# Design review: an antibody Fv against Atu4866

The Fv covers a surface of the Acidovorax protein Atu4866 made up of a loop rich in small residues and the strands beside it, which carry aromatic, aliphatic and acidic side chains.

Target sequence: MFETGRWNVTDPTGKHVGVVEGDEYVRDGEHLLYRIDGNELYSAGPEGRLYGFIEGDLVIAPATSALLLRFVQE

Starting design: VH: QVQLVQSGAEVKKPGASVKVSCKASGYTFTSNTLNWMRQAPGQGLEWMGWIYPRTGATKYADKFQGRVTFTLDTSISTAYMELSRLRSDDTAVYYCARANRSAAGLDYWGQGTLVTVSS VL: DVVMTQSPLSLPVTLGQPASISCRSSQSVDPDDPNTYLHWYLQKPGQSPQLLIYKISNRDSGVPDRFSGSGSGTDFTLKISRVEAEDVGVYYCMQADENSITFGQGTKLEIK

All structures and outcomes here are computed, and none has been checked by experiment. Numbering is sequential along each chain. Binder residues are marked VH or VL, and each variant is compared with its parent, the best design so far.

## 1. VL Glu98Ile and Asn99Leu

In CDR-L3, VL Glu98 lies against target Tyr51 and Ala61 and shares a backbone hydrogen bond with Ala63. VL Asn99 hydrogen-bonds to the backbone of target Leu50. The pair is a predicted improvement and is carried forward.

VL Ile98 keeps the old contacts and adds target Leu68, while VL Leu99 trades its hydrogen bond for packing against target Leu50 and Pro62. This hydrophobic patch probably suits nonpolar partners, though neither substitution is tested alone.

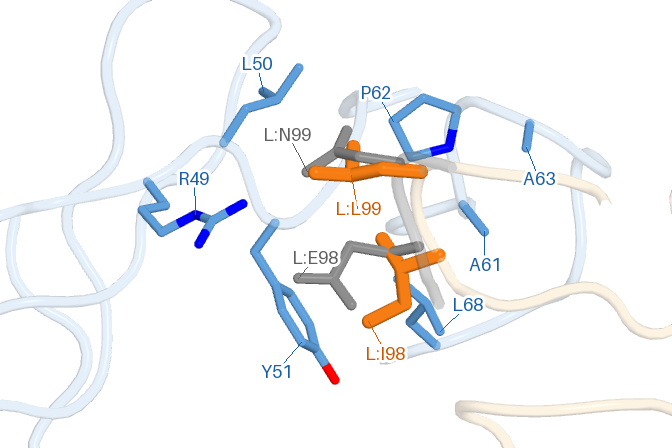
VL Glu98Ile and Asn99Leu near target Leu50, Tyr51, Ala61, Pro62 and Leu68, with old side chains gray, new ones orange and target residues blue. Throughout, dashed lines are the polar contacts of just the one model drawn; the discussion ignores those that don't recur across predictions.

## 2. VH Ala99Val and VL Tyr37Asn

VH Ala99 in CDR-H3 rests on target Thr64, and VL Tyr37 in CDR-L1 on target Ala66. The variant is predicted to bind far worse than the parent.

No reliable pose emerges. Valine may crowd the target loop, but that cannot be separated from the loss of the tyrosine.

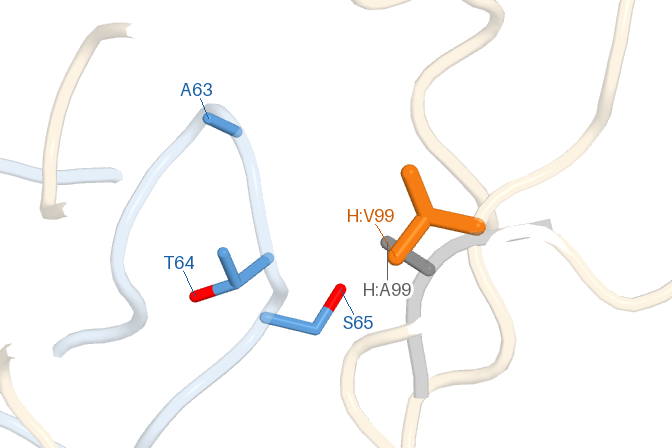
VH Ala99Val beside target Ala63, Thr64 and Ser65.

## 3. VL Ile101Leu

VL Ile101 in CDR-L3 only grazes target Ala63. Leucine enhances predicted affinity and is kept.

It lightly touches target Ala63 and Thr64. Elsewhere, VH Thr33 gains packing against target Ala63 and hydrogen bonding to Ser65, while VH Ala104 and VL Tyr37 leave target Ala66. The benefit may come from the loop settling differently between the chains.

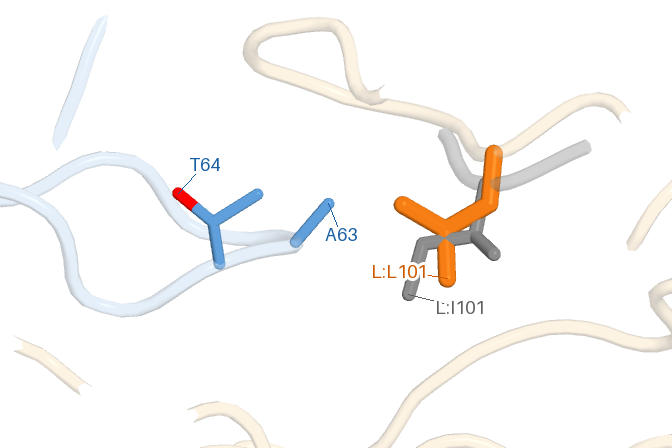
VL Ile101Leu beside target Ala63 and Thr64.

## 4. VH Ser31Thr, VH Arg54His and VL Ile98Phe

VH Ser31 in CDR-H1 brushes target Ser65, VH Arg54 in CDR-H2 forms a salt bridge with target Glu55, and VL Ile98 meets target Tyr51, Ala61 and Leu68. The prediction is a large impairment.

VH Thr31 changes little, but VH His54 loses the salt bridge. VL Phe98 keeps its partners, yet VL Asn35 loses its hydrogen bond to target Tyr51 while gaining contact with Leu68, and VL Leu99 leaves target Leu50. Lost charge and added bulk could both contribute.

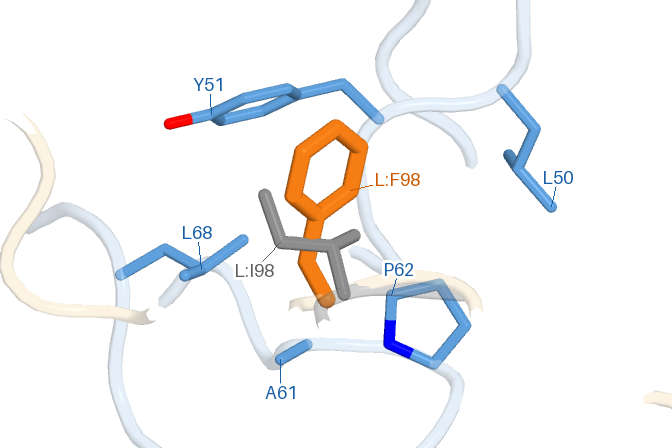
VL Ile98Phe among target Leu50, Tyr51, Ala61, Pro62 and Leu68.

## 5. VH Ala104Gln and VL Tyr37Met

VH Ala104 in CDR-H3 now sits against target Thr64, and VL Tyr37 has no stable target contact. The modelled variant is a worse binder than the parent.

VH Gln104 meets target Ala66 instead, VL Met37 stays unengaged, and VL Pro34 picks up target Leu68. A longer side chain may fit poorly beside target Thr64.

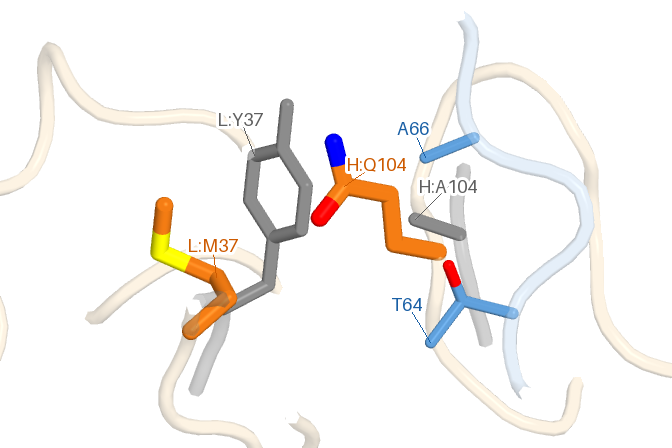
VH Ala104Gln and VL Tyr37Met with target Thr64 and Ala66.

## 6. VH Asn35Met, VH Arg101Tyr and VL Asn35Val

VH Asn35 in CDR-H1 hydrogen-bonds to the backbone of target Ala63, and VL Asn35 in CDR-L1 to target Tyr51. VH Arg101 in CDR-H3 forms a salt bridge with target Glu55 and lies against Ser65. The substitutions sharply diminish predicted affinity.

The complex cannot be placed with confidence. Removing these polar interactions together is a plausible cause.

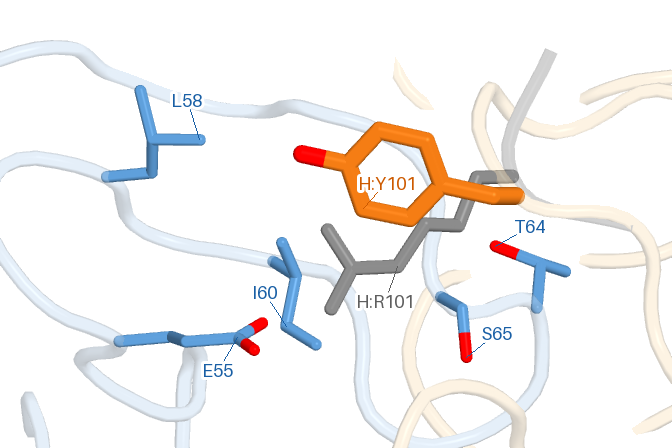
VH Arg101Tyr, laid onto the parent's pose, with target Glu55, Ile60, Thr64 and Ser65.

## 7. VH Tyr52Phe and VL Ile98Leu

VH Tyr52 in CDR-H2 contacts target Phe53 and Ile60, while VL Ile98 contacts target Tyr51, Ala61 and Leu68. The computed result is an impairment.

VH Phe52 keeps both partners, but VL Leu98 loses target Ala61. VH Ala104 also leaves target Thr64 as VL Tyr37 regains target Ala66. Either the missing hydroxyl or the altered branching could be responsible.

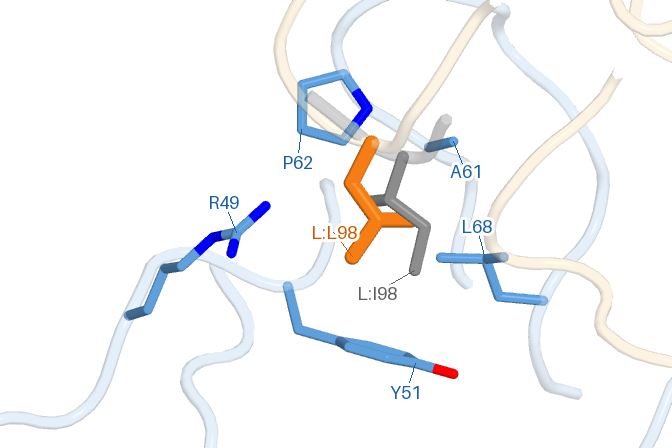
VL Ile98Leu among target Tyr51, Ala61, Pro62 and Leu68.

## 8. VH Tyr52Val

The ring of VH Tyr52 lies against target Phe53 and Ile60. With valine, the variant is expected to bind worse than the parent.

VH Val52 touches target Pro62 instead, and is probably too short to span the two strand residues.

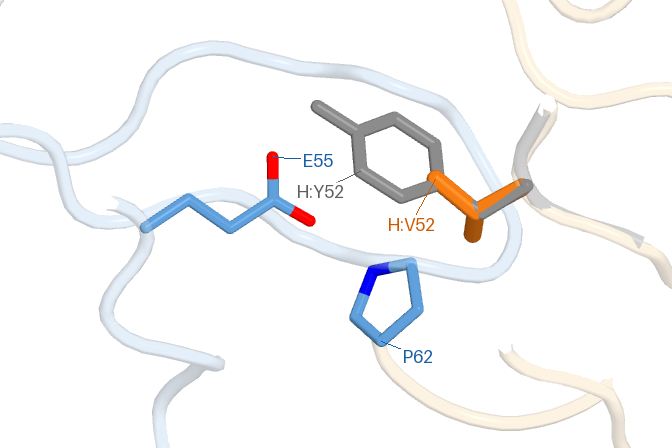
VH Tyr52Val, with the parent laid onto the new pose, near target Glu55 and Pro62.

## 9. VL Asp97Asn and Ile98Gly

VL Asp97 in CDR-L3 skims target Ala63 and Thr64, and VL Ile98 covers target Tyr51, Ala61 and Leu68. The pair greatly reduces modelled affinity.

VL Asn97 makes no lasting contact. VL Gly98 keeps the backbone hydrogen bond to target Ala63 but none of the packing. That loss is the likeliest cause, although the removed charge may also matter.

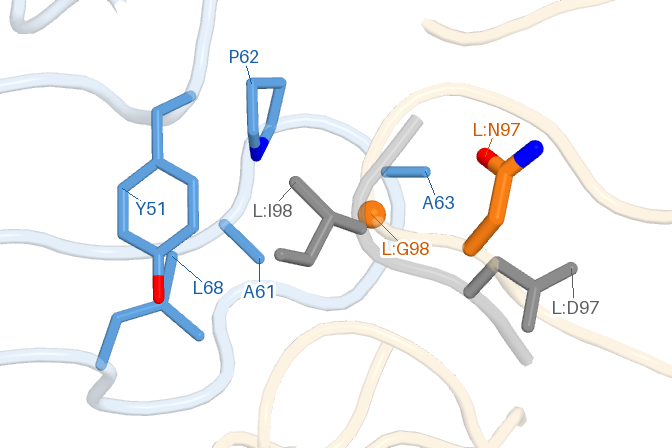
VL Ile98Gly and Asp97Asn with target Tyr51, Ala61, Ala63 and Leu68.

## 10. VH Tyr52Asn and Ala104Arg

VH Tyr52 rests on target Phe53 and Ile60, and VH Ala104 on target Thr64. A large impairment is predicted.

The pose is too uncertain to assign contacts. Losing the ring and enlarging the alanine may both hurt, in line with variants 8 and 5.

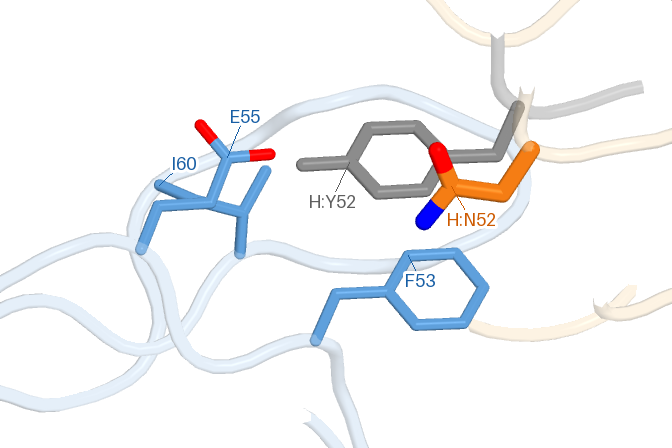
VH Tyr52Asn near target Phe53, Glu55 and Ile60.

## 11. VH Thr58Ala, VH Arg101Pro and VL Asp97Glu

VH Thr58 in CDR-H2 has no consistent target contact, VH Arg101 engages target Glu55 and Ser65, and VL Asp97 skims target Ala63 and Thr64. The variant is predicted to bind better than the parent and replaces it.

VH Pro101 stays against target Ser65 without the salt bridge, and VH Tyr52 gains packing against target Glu55. VH Ala58 and VL Glu97 add no contacts. Proline may stiffen CDR-H3 or make room for the tyrosine, but the credit cannot be assigned to one substitution.

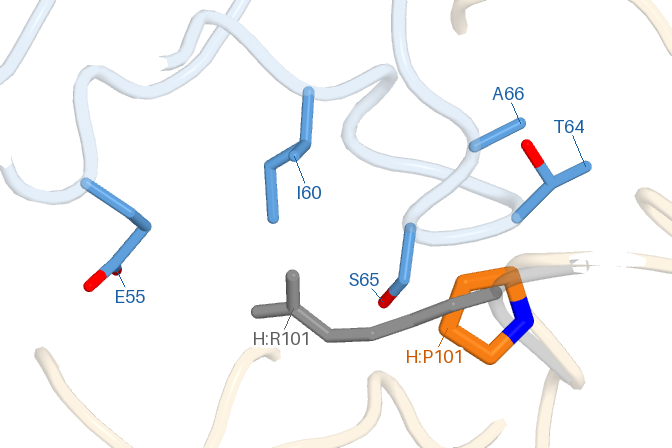
VH Arg101Pro with target Glu55, Ile60, Thr64, Ser65 and Ala66.

## 12. VH Arg54Glu

VH Arg54 supplies the remaining salt bridge to target Glu55. Glutamate diminishes computed affinity.

Two negative charges now sit close together, so repulsion probably replaces attraction.

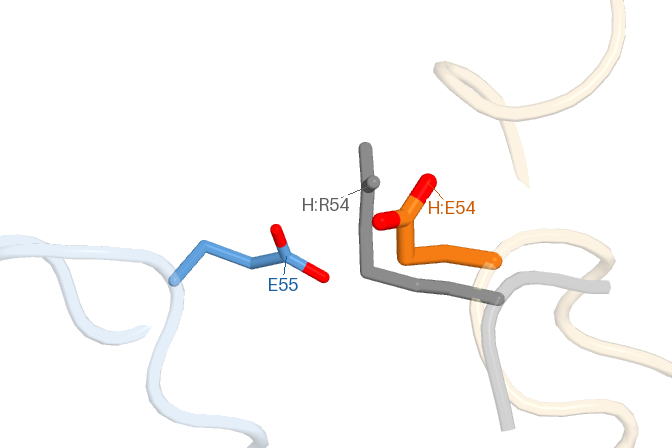
VH Arg54Glu beside target Glu55.

## 13. VH Trp50Tyr, VH Asn100Asp and VL Ile98Leu

VH Trp50 in CDR-H2 spans target Phe53, Pro62 and Ala63. VH Asn100 in CDR-H3 grazes target Thr64, and VL Ile98 meets target Tyr51, Ala61 and Leu68. The set is a predicted impairment.

VH Tyr50 misses target Phe53, and VH Asp100 remains peripheral. VL Leu98 keeps its partners and adds target Pro62, but VL Leu99 leaves target Leu50 and VH Tyr52 leaves target Ile60. The smaller ring may cover the strands less well, though the leucine, shared with variant 7, is also suspect.

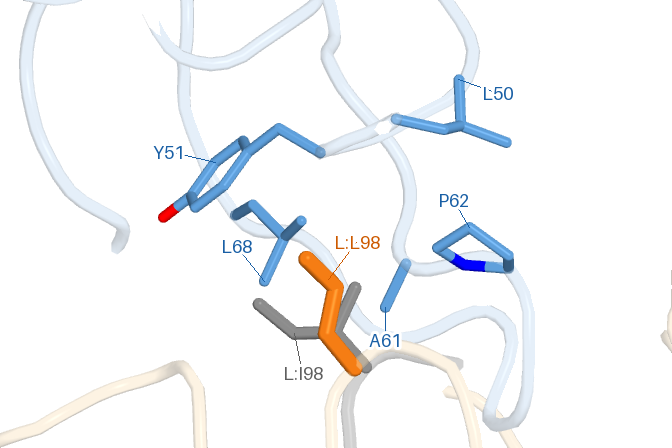
VL Ile98Leu among target Leu50, Tyr51, Ala61, Pro62 and Leu68.

## 14. VL Ser100Thr

VL Ser100 in CDR-L3 makes glancing contact with target Ala63. The threonine variant is modelled as a worse binder than the parent.

The same faint contact persists, so the contacts do not explain the result.

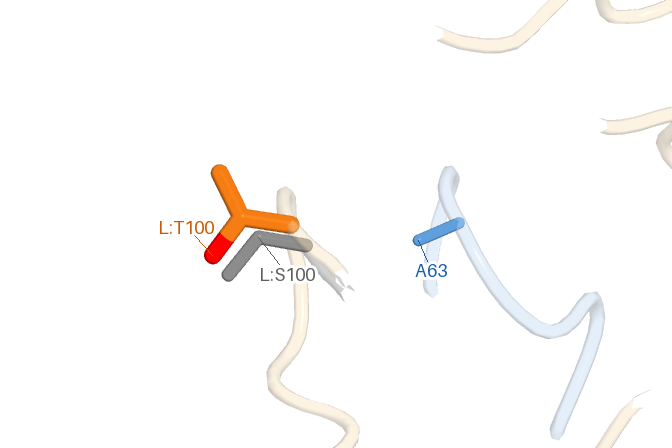
VL Ser100Thr beside target Ala63.

## 15. VH Tyr52Val

In the current parent, VH Tyr52 lies against target Phe53, Glu55 and Ile60, and hydrogen-bonds to Glu55. Valine again lowers predicted affinity.

VH Val52 touches target Phe53 and Pro62 but misses Glu55 and Ile60. As in variant 8, hydrophobicity seems unable to replace the tyrosine's reach.

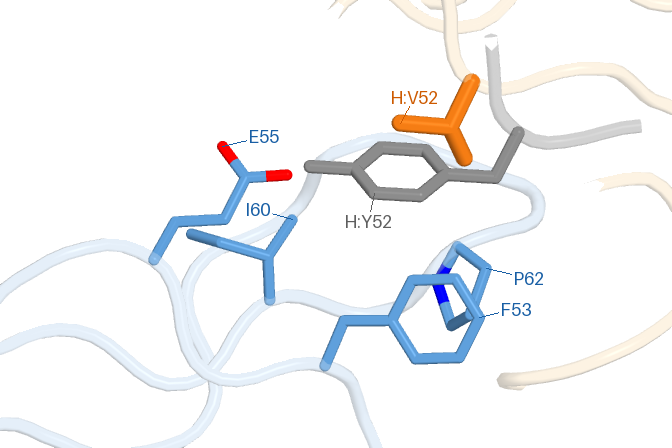
VH Tyr52Val with target Phe53, Glu55, Ile60 and Pro62.

## The resulting design

Variant 11 is the best overall, with a confidently modelled interface and far better predicted binding than the start. It carries VH Thr58Ala and Arg101Pro with VL Asp97Glu, Glu98Ile, Asn99Leu and Ile101Leu.

Final design: VH: QVQLVQSGAEVKKPGASVKVSCKASGYTFTSNTLNWMRQAPGQGLEWMGWIYPRTGAAKYADKFQGRVTFTLDTSISTAYMELSRLRSDDTAVYYCARANPSAAGLDYWGQGTLVTVSS VL: DVVMTQSPLSLPVTLGQPASISCRSSQSVDPDDPNTYLHWYLQKPGQSPQLLIYKISNRDSGVPDRFSGSGSGTDFTLKISRVEAEDVGVYYCMQAEILSLTFGQGTKLEIK

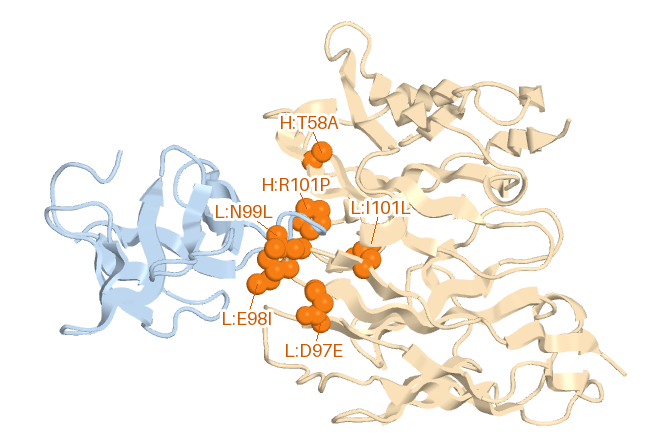
The final complex, with the target pale blue, the binder pale orange and side chains that differ from the start as orange spheres.

## What the target wants

The predictions favor aliphatic side chains over target Leu50, Tyr51, Ala61, Pro62 and Leu68, supplied by VL Ile98 and Leu99. Around target Phe53 they favor the large aromatics VH Trp50 and Tyr52, and opposite target Glu55 the positive charge of VH Arg54.

The target loop from Pro62 to Ser65 is held by hydrogen bonds from VH Thr33 and Asn35 and by the compact VH Ala99 and Pro101. VL Asn35 adds a hydrogen bond to target Tyr51. Even lightly touching positions matter, with VL Leu101 preferred to isoleucine and VL Ser100 to threonine.

Single substitutions argue against an acid facing target Glu55 and against shortening VH Tyr52. With less certainty, because the substitutions come in groups, the predictions also disfavor enlarging VH Ala99 or Ala104, replacing either chain's Asn35 with a nonpolar residue, and exchanging VL Ile98 for glycine, leucine or phenylalanine.